Designing a minibinder against a nuclear transport factor 2 family protein

The binder covers a surface where helices, loops and strands meet, with exposed aromatic and aliphatic side chains bordered by polar ones. That surface belongs to a nuclear transport factor 2 family protein from Nocardiaceae.

Target sequence: MEIQEVIDRLEIEQHLTNYAKAVDSEDWDLWRSLYTEDARIDYSAVGGPTGNRVEISAWLEASMKLLPMKQHFITNIDYTITGDTAEVRAMFYNPMILPGNTEKSDCGGWYRHKLVRTSEGWRTNDFQEEDVWFSAAMKKGADADRAAREEKSDHHG

Starting binder, 88 residues: MKFLEKFLEKVKEKAGDEIAEEIEEIVKEAIEEALNADDAEEAFEYLKEAAREVIRIIEENGANNAELSAAVRMIVLVELQDIIKESR

Here is the predicted structure of the unmutated complex.
Amino acid sequence: MEIQEVIDRLEIEQHLTNYAKAVDSEDWDLWRSLYTEDARIDYSAVGGPTGNRVEISAWLEASMKLLPMKQHFITNIDYTITGDTAEVRAMFYNPMILPGNTEKSDCGGWYRHKLVRTSEGWRTNDFQEEDVWFSAAMKKGADADRAAREEKSDHHG
Amino acid sequence: MKFLEKFLEKVKEKAGDEIAEEIEEIVKEAIEEALNADDAEEAFEYLKEAAREVIRIIEENGANNAELSAAVRMIVLVELQDIIKESR
């Protein structure tokens, strides 16, 4: 591995750390600085919008204000670095407390970043979430049948 | 749900009673489908599908903004968590 790739991996790792730091501390100037002006950012995997960094930071700000607690952990980084561009998939884990609740819930998945090297450092130009999950197995069988019968009038009346 | 009720009040203010009633029906139907889902992943998909439909309706009526879009996504997560609690 060439020395430049080692430097690039460390800088990209810090870039991903700065995403988590920005969202968790609600530092929207830092968050926007992670993206190019023409970046495309896609949160549709979790029912959110697709947009530019200004539109999405407004949506994230509104979203994070509703959460009593949130944390983002970003790990297991897959790097593909080619000159001044990179494609990176990183696993995320996101425990939170939802509005009106005291229990934690969590979700996870992958953040896919397409990055470009700029005069100010690495910046994300294209972002999406992939393979998103929300934690907890629901019971199947007897409980599902009971819930269905209790909620609906039987069609046989 | 207090959160869903607050969301519907905001929709009513921005898009009127008829739109808010339509959205309420969509969300209630999605909650019923999610309650009958085989697992949390399927329940999540039903709720996300409803969220996309709600966003489309709000946008078609010129009422969408960051706060309403954030609230729609938050409804998905709150309702999914409630469904998981009920299935325990």

At the outset, binder helix 4 runs from target A58 and W59, past L66 and L98, to F134, while helix 3 meets target V46 and F134. Every structure here is a model, and every effect on binding is a computational judgment of the modelled interface, not a measurement. Each step alters the current lead, the best design so far. Residues belong to the binder unless marked as the target's.

1. Loop residue D38 touches target K140, and R73 in helix 4 lies against target V46 and W59. Do D38->N and R73->F disrupt association with the target? Result: No, predicted association is greatly promoted, and this becomes the current lead. F73 keeps arginine's partners and adds target S63, F44 gains target V46, and N38 has no lasting contact. An aromatic ring probably suits the valine and tryptophan better than a charged group does, though the two changes are not separated.

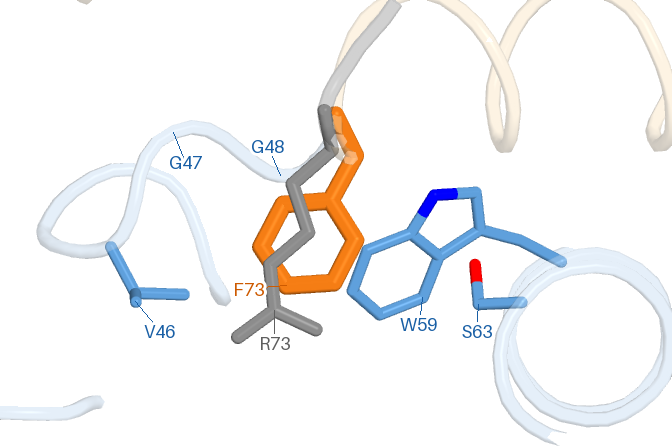
R73->F beside target V46, W59 and S63, with the old side chain in gray, the new one in orange and target residues in blue. In every panel, a dashed line is a polar contact in that particular model; the description keeps to bonds found in a majority of the models.

2. In helix 4, A70 sits against target A62 and S63, I84 covers target F134, S135 and A136, and K85 hydrogen-bonds to target N101 and touches K139. In what direction, if any, do A70->P, I84->L and K85->R move binding? Result: Sharply downward in the prediction, with no reliable placement of the binder. Proline lacks the backbone NH a helix needs, making it a plausible culprit, but the other changes may contribute.

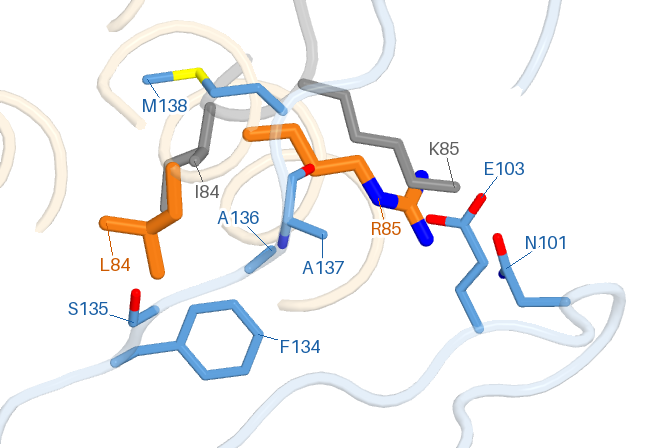
K85->R and I84->L, overlaid on the earlier pose, near target N101, F134 and A136.

3. Loop residue N64 has no lasting target contact, A70 faces target A62 and S63, and M74 nestles among target S63, L66, L67 and P99. True or false: N64->F, A70->M and M74->Y favor binding. Result: False; they are predicted to disfavor it strongly, and no trustworthy complex emerges. Enlarging both 70 and 74, a helical turn apart, may crowd the target helix.

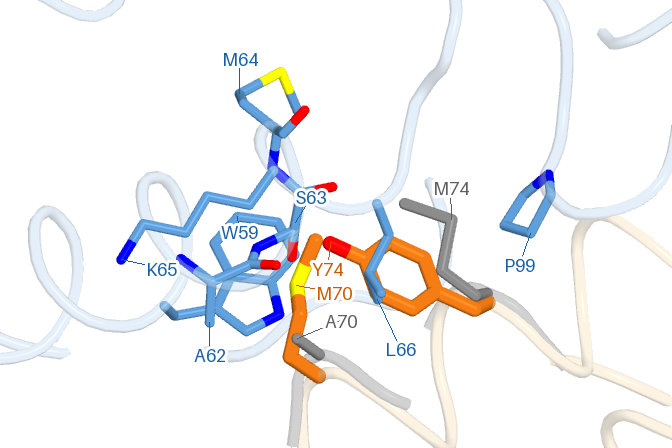
M74->Y and A70->M, overlaid on the earlier pose, near target A62, S63 and L66.

4. I55 in helix 3 makes no persistent contact, while M74 occupies its largely nonpolar site by target L66 and P99. Do I55->F and M74->Y disrupt association? Result: No, predicted association is essentially unaffected, and the lead stays. F55 reaches target G48 and P49. Y74 keeps methionine's partners, adds target L98 and hydrogen-bonds to the backbone of target S63. The site seems able to hold a ring, but the extra contacts bring no net gain.

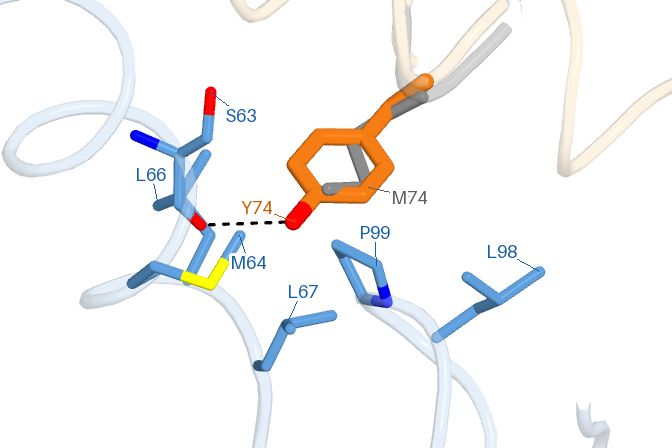
M74->Y among target S63, L66, L67, L98 and P99.

5. Again N64 is free of steady contacts, and M74 rests on target S63, L66, L67 and P99. Which way, if any, do N64->F and M74->Y move binding? Result: Far downward, by prediction. F64 meets target P49, E55 and W59, and Y74 sits as in step 4. Elsewhere, I84 loses target F134, K85 loses target N101 and K48 loses target G47, although R52 and I55 gain contacts. The two rings together may seat the binder less well; the local contacts do not explain the drop.

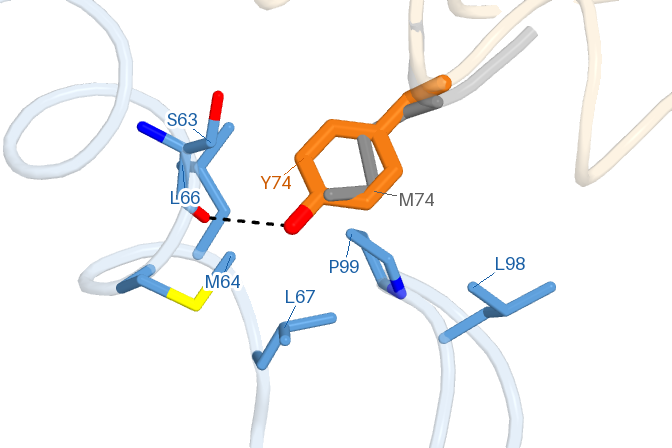
M74->Y with target S63, L66, L98 and P99.

6. A70 adjoins target A62 and S63, and M74 spans target S63, L66, L67 and P99. True or false: A70->M and M74->Y, with N64 left alone, favor binding. Result: False; computed binding is much worse, and the binder's position is uncertain. Since Y74 is tolerated in step 4, suspicion falls on the larger residue at 70, or on the pairing.

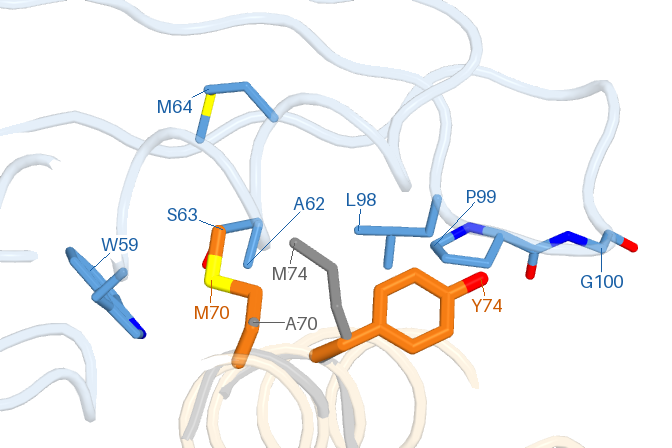
M74->Y and A70->M, overlaid on the earlier pose, near target A62, S63 and P99.

7. E13 in helix 1, E59 in helix 3 and N64 in the loop all lack steady target contacts. Do E13->Q, E59->R and N64->F disrupt association? Result: No, predicted association is promoted, and all three changes enter the current lead. R59 forms a salt bridge with target E55 and a hydrogen bond to the backbone of target T50. F64 lies on target P49 and E55, while A51 and I55 gain target G47 and P49, respectively. Q13 stays out of contact. Replacing a negative charge with a positive one near target E55 probably helps. F64 also appears in steps 3 and 5, so any benefit from it seems to depend on its surroundings.

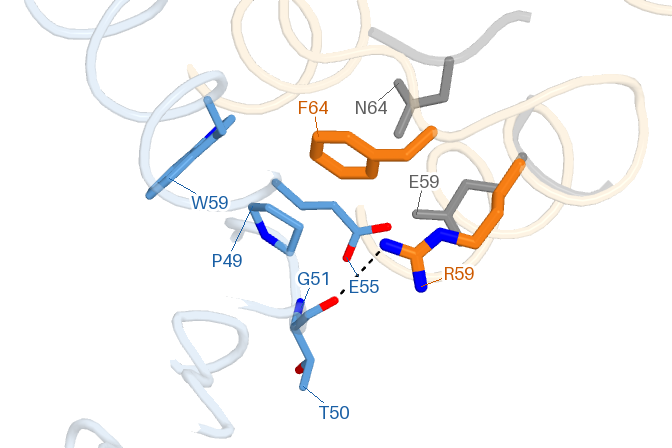
N64->F and E59->R near target P49, T50 and E55, with the old binder overlaid on the new pose.

8. K48 in helix 3 lies along target A45, V46 and G47, hydrogen-bonding to the A45 backbone. S69 in helix 4 grazes target W59. In what direction, if any, do K48->S and S69->M move binding? Result: Steeply downward in the model. S48 only brushes lysine's partners and loses the hydrogen bond, while M69 reaches target P49 and makes a backbone hydrogen bond to target W59. Serine is probably too short to replace lysine, though methionine may also crowd its site.

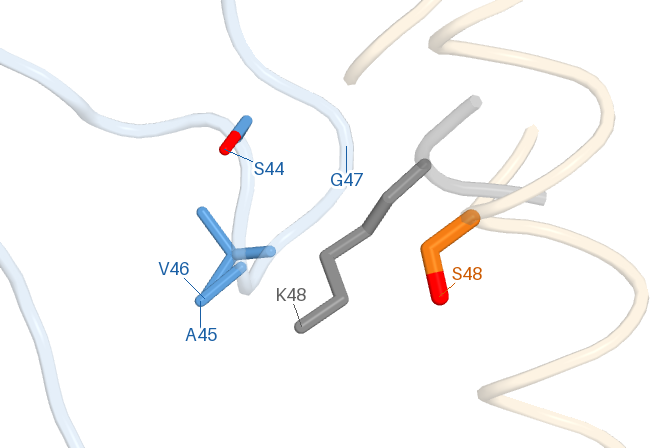
K48->S beside target A45, V46 and G47.

9. In the updated lead, A70 still faces target A62 and S63, and M74 still touches target S63, L66, L67 and P99. True or false: A70->M and M74->Y favor binding here. Result: False; predicted binding falls heavily, again without a dependable pose. The contacts gained in step 7 apparently cannot offset the suspected crowding.

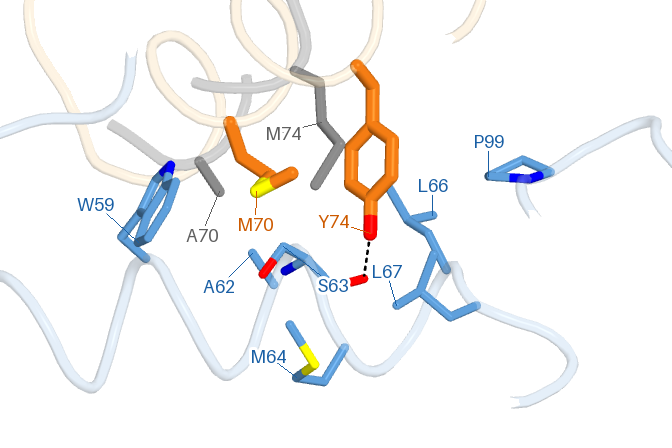
M74->Y and A70->M near target A62, S63, L66 and L67.

10. F64 rests on target P49 and E55, and S69 skims target W59. Do F64->R and S69->V disrupt association? Result: Yes, predicted association is badly disrupted. V69 meets target P49 and W59, but R64 finds no steady partner, even with target E55 nearby. R59 loses its salt bridge, and K85 its bond to target N101. The ring may help hold this edge in place, or a larger residue at 69 may displace it, which would also fit step 8.

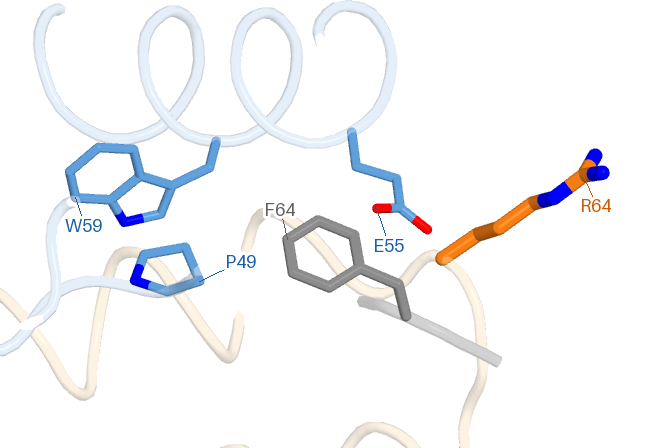
F64->R near target P49, E55 and W59.

11. I55 touches target P49, A66 in helix 4 touches target A58, and M74 sits by target L66 and P99. Where do I55->F, A66->P and M74->Y move binding? Result: In no clear direction; predicted binding stays put, as does the lead. F55 spreads over target G47, G48 and P49, P66 keeps target A58, and Y74 again bonds to the target S63 backbone. A51 loses target G47 and F73 loses target S63, so gains and losses may cancel. F64 and Y74 coexist here, so their effect in step 5 depends on context.

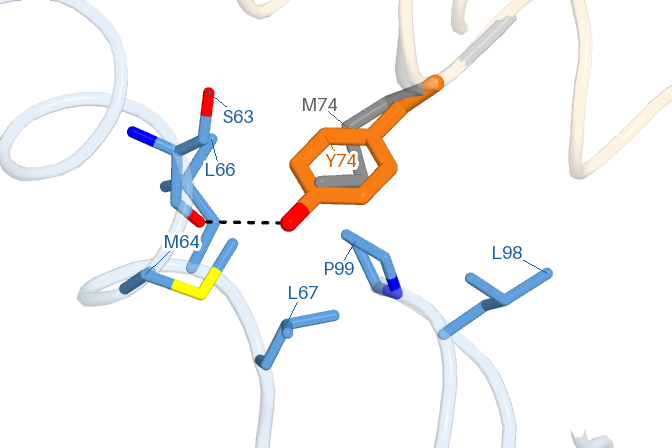
M74->Y surrounded by target S63, L66, L67 and L98.

12. I55 contacts target P49, and K85 hydrogen-bonds to target N101. True or false: I55->F and K85->A favor binding. Result: False; predicted binding is about the same, and neither change is kept. F55 adds target G48. A85 gives up target N101 but touches target K139, with a hydrogen bond between their backbones. The lysine's bond thus looks replaceable.

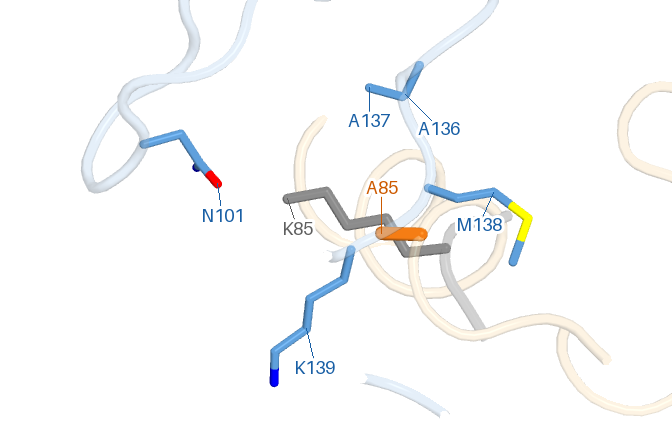
K85->A near target N101, M138 and K139.

13. In helix 4, A66 touches target A58 and V78 touches target L98. Do A66->P and V78->L disrupt association? Result: No, modelled association is little changed, and the lead stands. Both new residues keep the same partners. Proline is probably tolerated because 66 lies at the start of the helix, where its missing NH matters little, and leucine preserves the nonpolar contact.

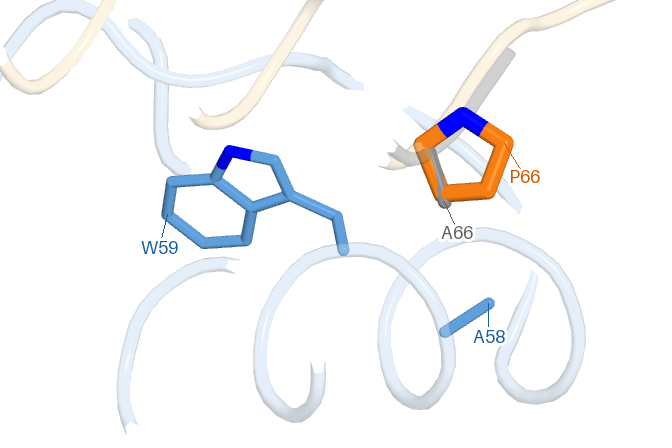
A66->P beside target A58 and W59.

14. A66 meets target A58, and A70 meets target A62 and S63. In what direction, if any, do A66->P and A70->K move binding? Result: Far downward, as computed. P66 keeps its partner and K70 extends to target L66, but the binder shifts. F44 loses target V46, Q81 loses its bond to target N101, and I84 loses target F134. With P66 tolerated in steps 11 and 13, the likely cause is a lysine too large for the gap between the helices.

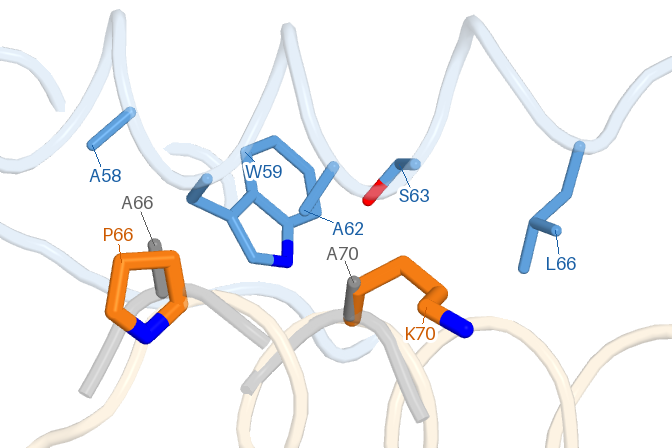
A70->K and A66->P against target A58, A62, S63 and L66.

15. A66 touches target A58, neighboring E67 grazes target A62, and A70 lies against target A62 and S63. True or false: A66->L, E67->L and A70->I favor binding. Result: False; they are predicted to disfavor it severely, leaving no credible pose. No single change is isolated, but the outcome fits a shortage of room at 70, even for a nonpolar side chain.

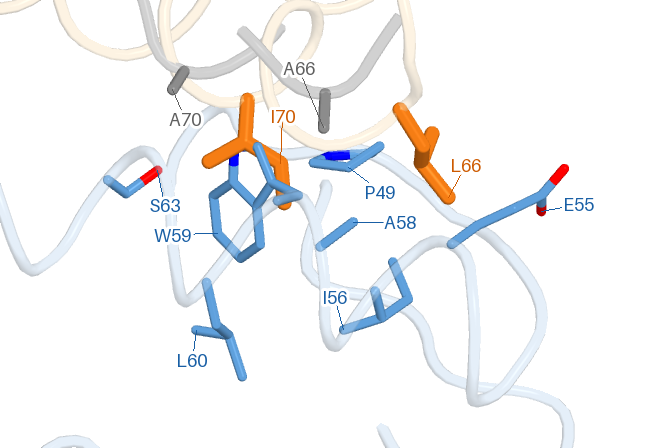
A70->I and A66->L, overlaid on the earlier pose, near target A58, W59 and S63.

16. I55 contacts target P49, A66 contacts target A58, and F73 covers target V46, G47, W59 and S63. Do I55->L, A66->G and F73->M disrupt association? Result: No, predicted association holds about level, and the lead is retained. L55 adds target G48, G66 makes only glancing contacts, and M73 keeps all of the ring's partners except target S63. L77 gains target V46. Position 73 seems to need nonpolar bulk more than aromaticity.

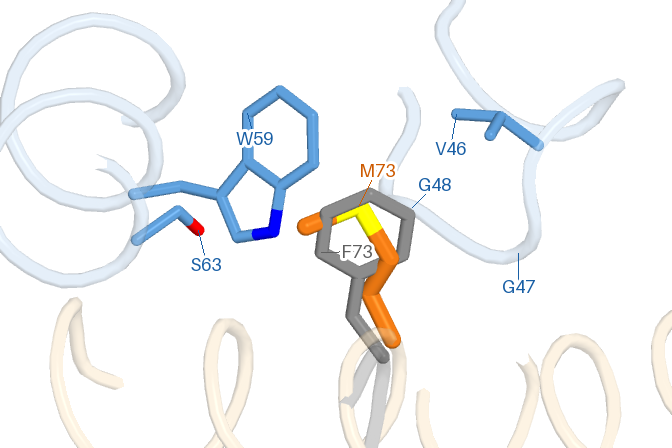
F73->M near target V46, G47 and W59.

17. E67 brushes target A62. Q81 in helix 4 lies against target L98, F134 and A136 and hydrogen-bonds to target N101 and S105. Which way, if any, do E67->A and Q81->H move binding? Result: Strongly downward in the prediction, with no convincing placement. Histidine's rigid ring may be unable to reproduce the bonds of glutamine's amide. However, E67 is also replaced in step 15, so its loss may matter too.

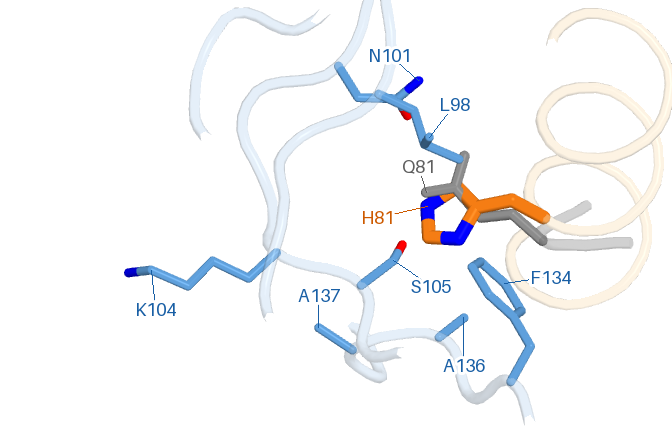
Q81->H, overlaid on the earlier pose, near target L98, N101, S105 and F134.

The best design overall comes from step 7 and carries D38->N, R73->F, E13->Q, E59->R and N64->F. Its interface is modelled with confidence, and its predicted binding is far better than the starting binder's.

Final sequence: MKFLEKFLEKVKQKAGDEIAEEIEEIVKEAIEEALNANDAEEAFEYLKEAAREVIRIIRENGAFNAELSAAVFMIVLVELQDIIKESR

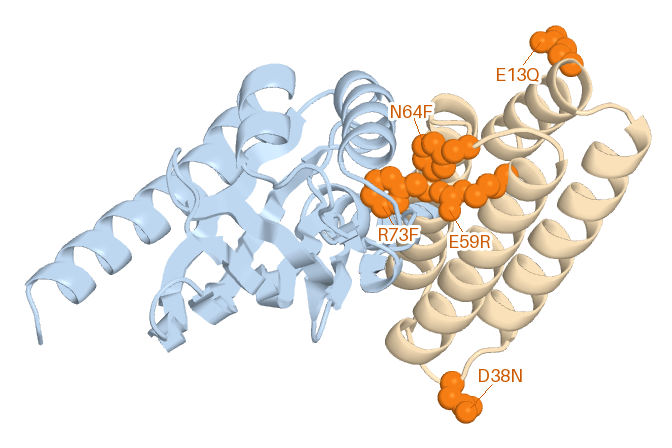
The final complex, with the target in pale blue, the binder in pale orange and side chains that differ from the start as orange spheres.

What does this target want from a binder? The predictions favor a nonpolar face on helix 4, with phenylalanine or methionine at 73 against target V46 and W59, and methionine at 74 by target L66 and P99. Tyrosine at 74 is tolerated only in the designs that also carry F55. L77, V78, L80 and I84, together with F44, cover target L98 and F134, though most of these are little tested.

Around that core, the favored arrangement has Q81 bonding to target N101 and S105, K48 reaching the target A45 backbone, and R59 pairing with target E55 beside F64 on target P49. Positions 55, 66, 78 and 85 accept some variation without predicted gain.

Above all, the predictions favor keeping alanine at 70, since every design replacing it fares far worse, though always alongside other changes. More tentatively, they argue against enlarging S69, shortening K48, and replacing F64, E67 or Q81.